The starting design is an antibody Fv set against a DUF5678 domain-containing protein from Sphingomonas. Every structure and binding effect here is predicted by computer, not measured.

Target: MDALQEEIDRNFDSFQRVVHQFLPARKGQWALLRHGDVTSFYPTAGEAEGAGMDAYKDDIFSIQEVTEEVVDLGFFSHVVA

Starting design: VH: QVQLQESGPGLVKPSETLSLTCTVSGFSIKKFHLHWVRQAPGKGLEWLGVIYPNGNTNYNTPFTSRLTISVDTSKNQFSLKLSSVTAADTAVYYCARSLATFFDHWGQGTLVTVSS VL: EIVLTQSPDFQSVTPKEKVTITCRASQSVGTILHWYQQKPDQSPKLLIKHSKHLNSGIPSRFSGSGSGTDFTLTINSLEAEDAATYYCQQDHDGRVTFGQGTKLEIK

H: and L: mark the binder's heavy and light chains, and unprefixed residues belong to the target. Numbering runs sequentially along each chain.

CDR-H3 centres on the target's helical E49, which hydrogen-bonds with the backbones of H:A100 and H:T101 and the side chains of H:T101 and L:H50. H:F102, L:K49, L:H50 and L:H53 gather around M53, while L:K49 also forms a salt bridge with D59. On another helix, CDR-H1 pairs H:K31 with D9, rests H:F32 against L4 and I8, and hydrogen-bonds to Q5 through the H:S28 backbone.

Round 1 tries H:F32V and H:T101V, and predicted binding is far weaker. The swaps remove the ring lying against L4 and I8 and the hydroxyl bonded to E49. No reliable pose emerges, and either loss could be responsible.

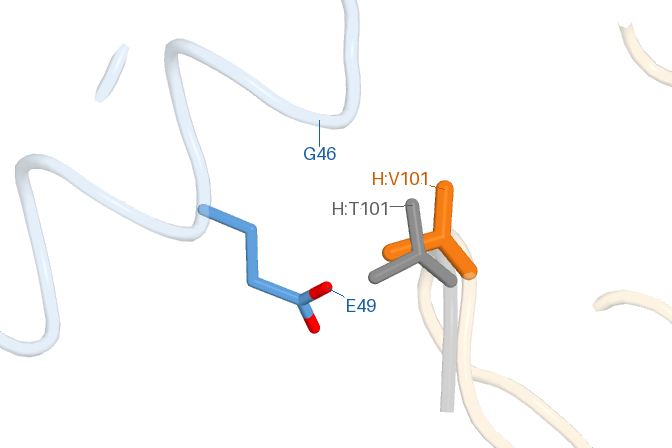
H:T101V near G46 and E49, with the old side chain gray, the new one orange and target residues blue. Only one of the repeated predictions is pictured each time, with dashes for its possible hydrogen bonds; some don't hold up in repeat predictions, and the text doesn't count them.

Round 2 pairs H:F27L with H:A100H. The modelled interface deteriorates sharply. H:F27 only grazes Q5, whereas H:A100 sits against E49. A histidine might crowd that spot, but the variant cannot be placed well enough to tell.

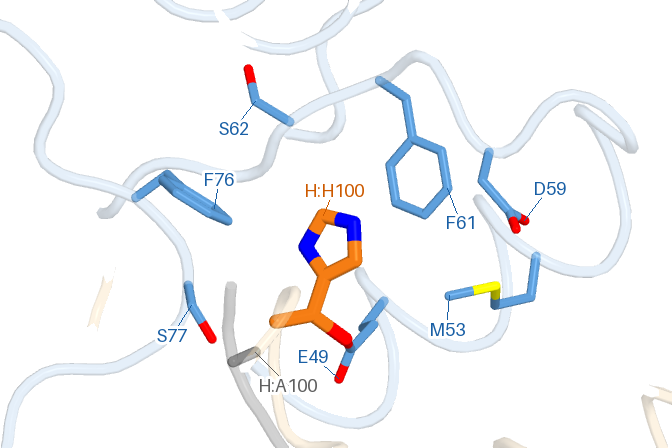
H:A100H with target residues including E49, M53 and D59.

In round 3, H:T101S and H:F102P greatly reduce predicted binding. The new arrangement is uncertain. Serine keeps a hydroxyl, but proline removes the aromatic ring covering E49 and M53 and restricts the backbone, so it may distort the loop.

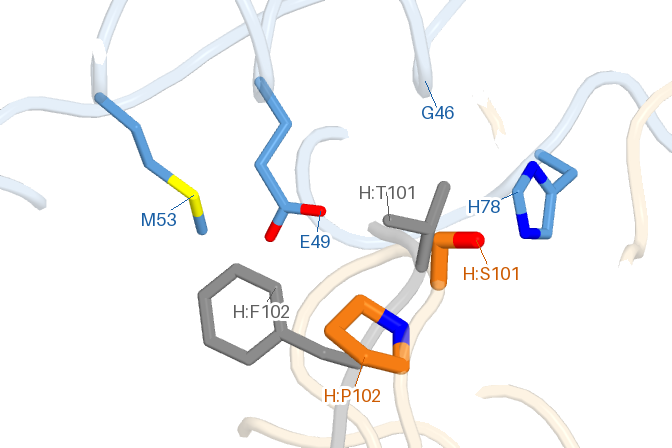
H:T101S and H:F102P beside G46, E49, M53 and H78 of the target.

Round 4 brings H:T101N and L:N55R, with much weaker predicted binding. L:N55 has no lasting contact to lose, so suspicion falls on replacing the threonine that bonds to E49 with a longer amide. There is no dependable pose to confirm this.

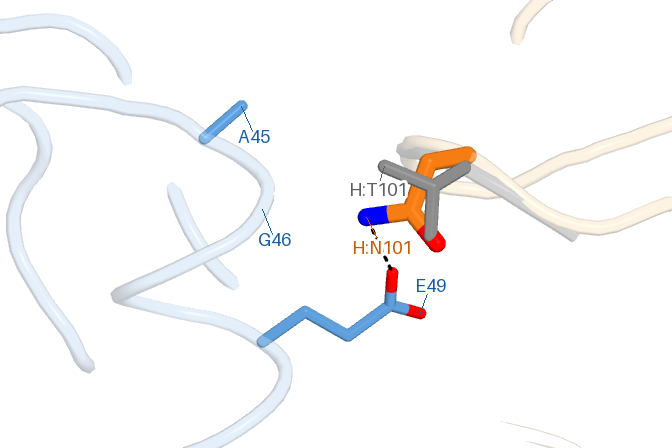
H:T101N alongside A45, G46 and E49.

With H:K31Y and H:F102Y in round 5, predicted binding is about unchanged. H:Y31 trades the D9 salt bridge for a hydrogen bond and lies against Q5, I8, D9 and F76. H:Y102 still covers E49 and M53, and H:Y52 gains contact with the target's H78. Added packing may offset the lost charge pair. The starting design stays.

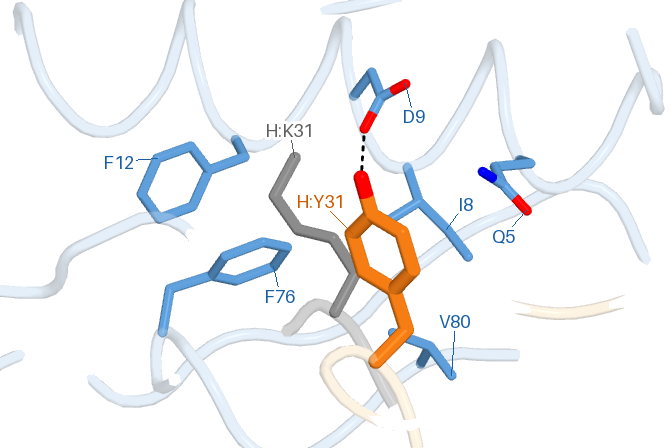
H:K31Y among target residues including Q5, I8, D9 and F76.

Round 6 introduces H:K30I and L:I32D, and the modelled interface improves. H:K30 brushes V71, D72 and L73, while the isoleucine brushes only L73. L:D32 sits against G46 as its predecessor does, and L:H50 now reaches G46 too. These small differences do not clearly explain the gain. Both swaps enter the best design so far.

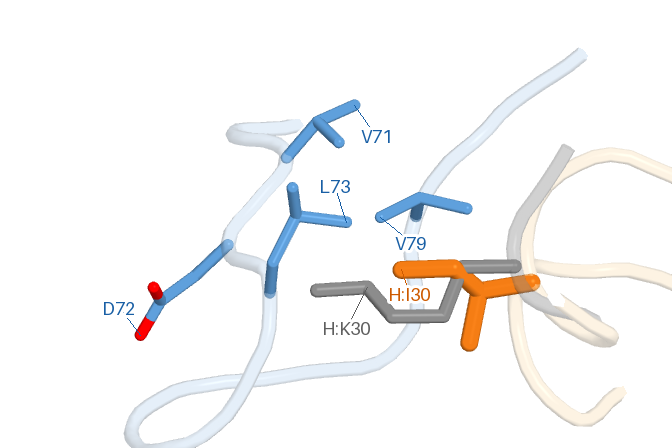
H:K30I with V71, D72, L73 and V79.

Round 7 tests L:R95L alone, leaving predicted binding much the same. The pose moves, but neither side chain at this CDR-L3 position steadily touches the target, which may be why the charge matters little. The swap is dropped.

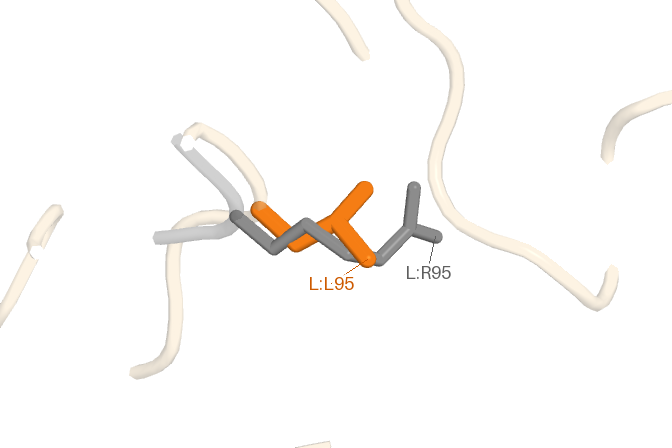
L:R95L, with no target residue near enough to draw.

For round 8 the swaps are H:N54S and H:R97K, and predicted binding is weaker. As the binder repositions, H:54 exchanges a faint contact with E69 for one with D72, and H:97 loses its light touch on L4. Such marginal contacts leave the decline unexplained.

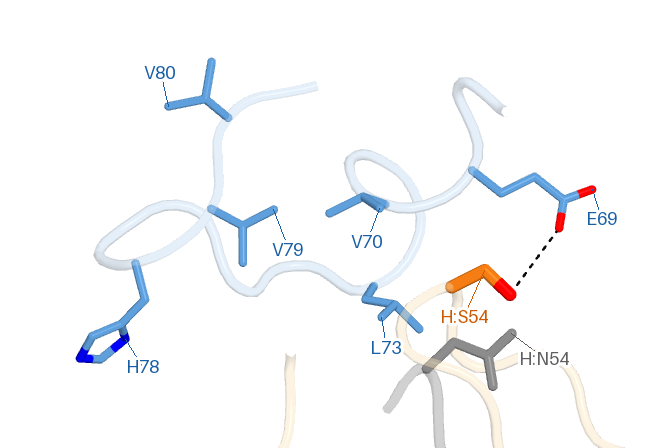
H:N54S with target residues including E69, V70 and L73.

Round 9 combines H:K31R with L:N55Q. Predicted binding is stronger. Arginine keeps the D9 salt bridge and adds packing against I8, F12 and F76, while L:Q55 just reaches D59. In the adjusted pose, H:S28 regains its bond to Q5 and H:F32 its contact with L4. Arginine plausibly unites lysine's charge with tyrosine's broad surface, although its share cannot be separated from glutamine's. Both swaps carry forward.

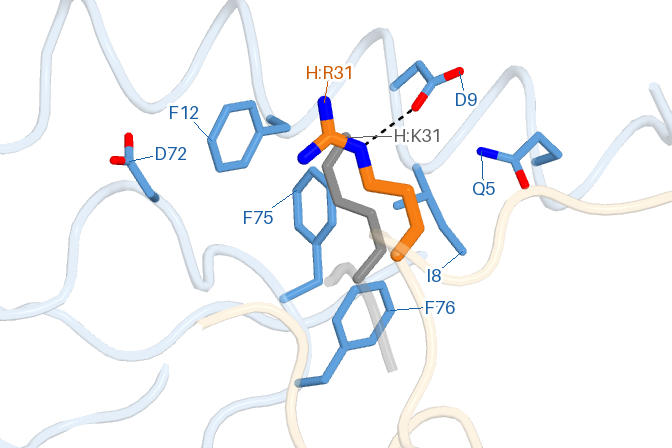
H:K31R amid target residues including I8, D9, F12 and F76.

Round 10 applies H:R31K and H:T101V, and the modelled interface deteriorates badly. The binder shifts, leaving lysine against V79 with no bridge to D9, and valine against G46 with no bonds to E49. The H:S28 bond to Q5 and the H:F32 contact with L4 also go. Disturbing both helical patches at once probably accounts for the size of the drop.

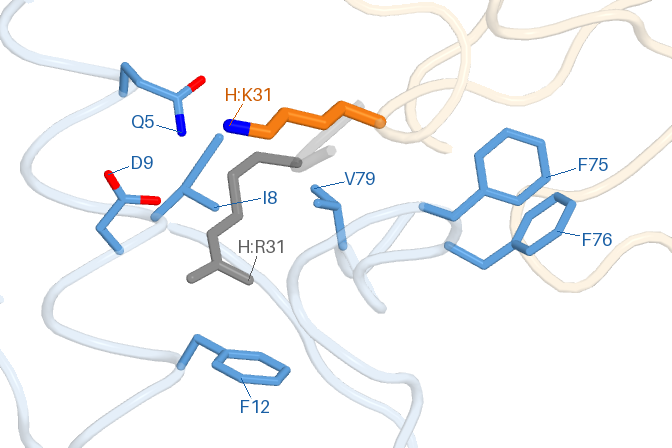
H:R31K with target residues including I8, D9, F76 and V79.

After H:Y52N and L:Q55H in round 11, predicted binding holds about level. The pose changes and glancing contacts with V80 and D59, respectively, disappear, suggesting that they contribute little. Neither swap is kept.

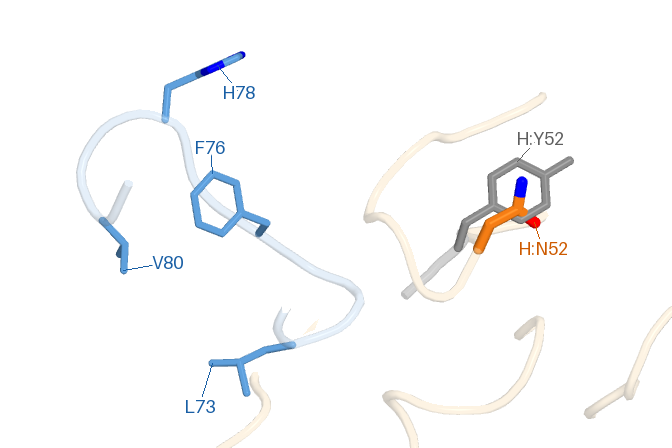
H:Y52N near the target's L73, F76, H78 and V80.

Round 12 makes H:I30S and H:T101V, and predicted binding is greatly reduced. Serine gives up only a faint contact with F76. Valine, in an altered pose, merely skims G46 and E49 without hydrogen bonding, which looks like the more serious loss.

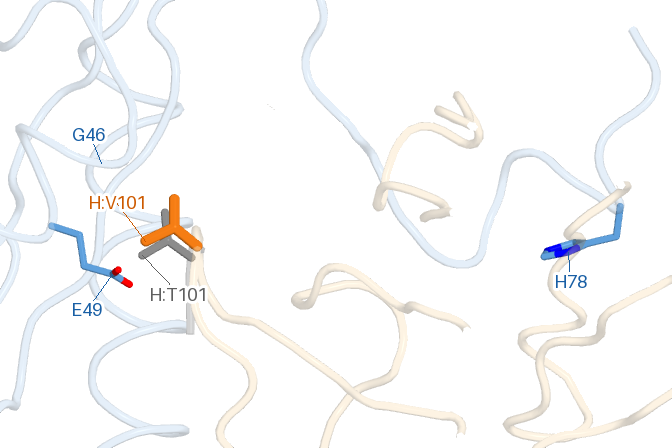
H:T101V beside the target's G46, E49 and H78.

H:N54R and L:D91L, in round 13, leave predicted binding essentially as it is. The binder resettles with H:R54 against E69, though the opposite charges form no salt bridge. L:91 has no steady contact before or after. The best design so far stands.

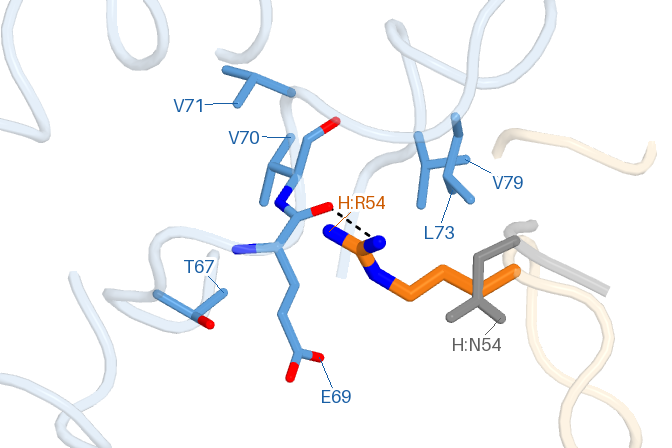
H:N54R with target residues including T67, E69 and V70.

Round 14 joins H:G26R to H:T101M. Predicted binding is far weaker. H:G26 lightly touches M1 and D2, and methionine cannot stand in for the hydroxyl that bonds to E49. With no trustworthy pose, crowding by either larger side chain also remains possible.

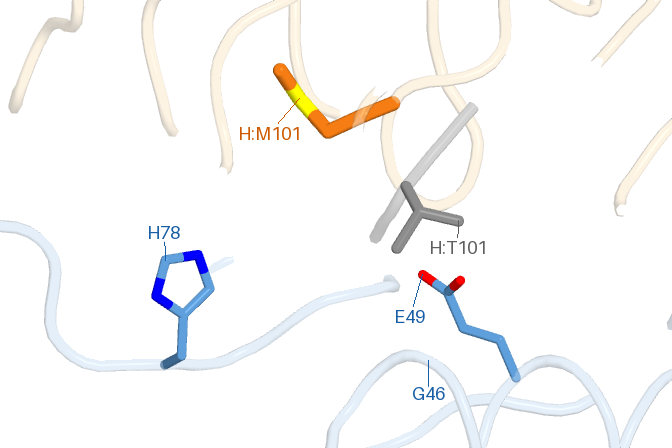
H:T101M with G46, E49 and H78 of the target.

Round 15 takes H:T101V by itself, and predicted binding is reduced. Both the side-chain and backbone bonds to E49 vanish, and valine rests on G46. In the shifted pose L:H50 leaves M53, while H:I30 and H:T73 meet L73. Valine is close to threonine in shape, so the hydroxyl seems to be what holds this loop on E49. The decline is milder than in rounds 10 and 12, suggesting that the partner swaps there add to the damage.

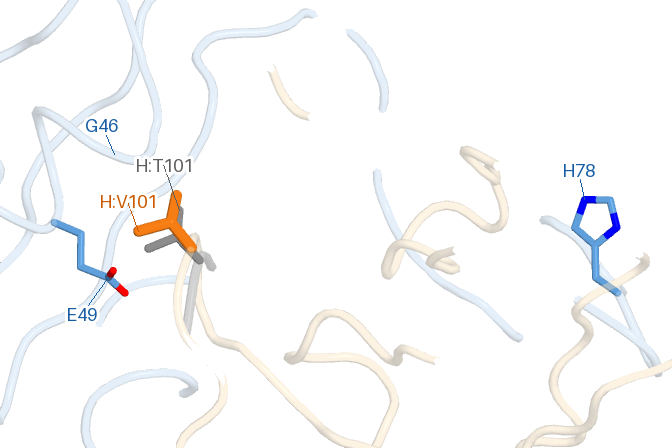
H:T101V and the target residues G46, E49 and H78.

In round 16, H:H33W improves the modelled interface. The CDR-H1 histidine hydrogen-bonds to the S77 backbone and leans on the target's H78, whereas tryptophan only grazes W30 and A45. These local contacts do not explain the gain, which may come from the accompanying change in pose. The swap is kept.

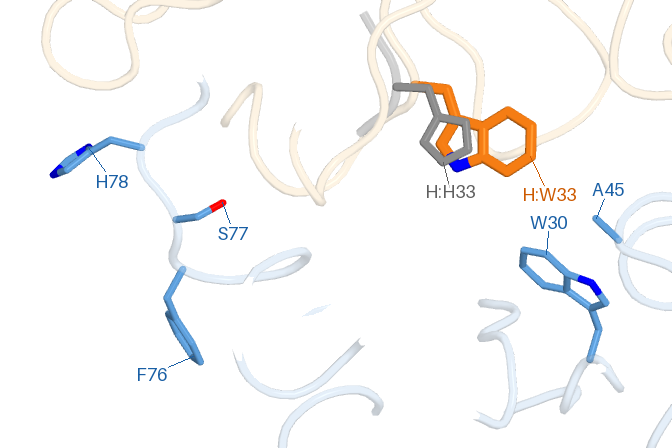
H:H33W with the target's W30, A45, F76, S77 and H78.

The best design overall carries H:K30I, H:K31R, H:H33W, L:I32D and L:N55Q. Its predicted binding is far stronger than the starting design's, and its interface is modelled with moderate confidence.

Final design: VH: QVQLQESGPGLVKPSETLSLTCTVSGFSIIRFWLHWVRQAPGKGLEWLGVIYPNGNTNYNTPFTSRLTISVDTSKNQFSLKLSSVTAADTAVYYCARSLATFFDHWGQGTLVTVSS VL: EIVLTQSPDFQSVTPKEKVTITCRASQSVGTDLHWYQQKPDQSPKLLIKHSKHLQSGIPSRFSGSGSGTDFTLTINSLEAEDAATYYCQQDHDGRVTFGQGTKLEIK

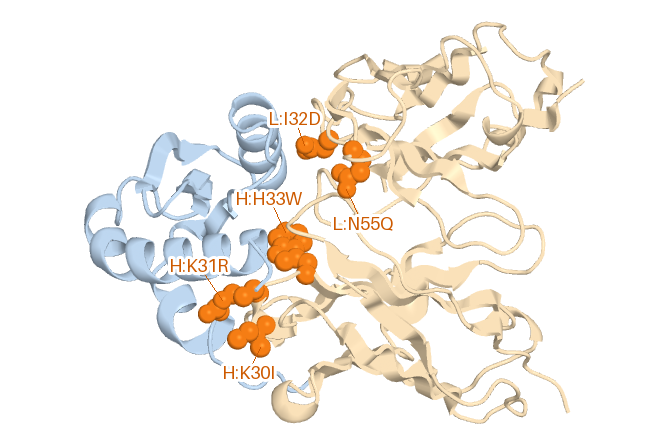
The whole final complex, with the target pale blue, the binder pale orange and side chains that differ from the start as orange spheres.

The predictions favor a binder that holds two helical patches. At E49, they favor threonine at H:101, supported by hydrogen bonds from the H:A100 backbone and L:H50. An aromatic ring at H:102 covers E49 and M53, and tyrosine appears tolerated there. L:K49 and L:H53 flank M53 while making polar contacts with D59 and D54, respectively.

At the other patch, they favor charge pairing combined with nonpolar contact: arginine at H:31 against D9 and I8, phenylalanine at H:32 on L4 and I8, and the H:S28 backbone bonded to Q5. In the final model H:R97 also pairs with D2, and the framework residue H:V71 meets V79. Tryptophan is preferred to histidine at H:33, for unclear reasons.

Above all, the predictions argue against replacing H:T101, since every variant that does so fares worse. Bulk at H:100, proline at H:102 and a smaller side chain at H:32 are also suspect, though each is tested only alongside another swap.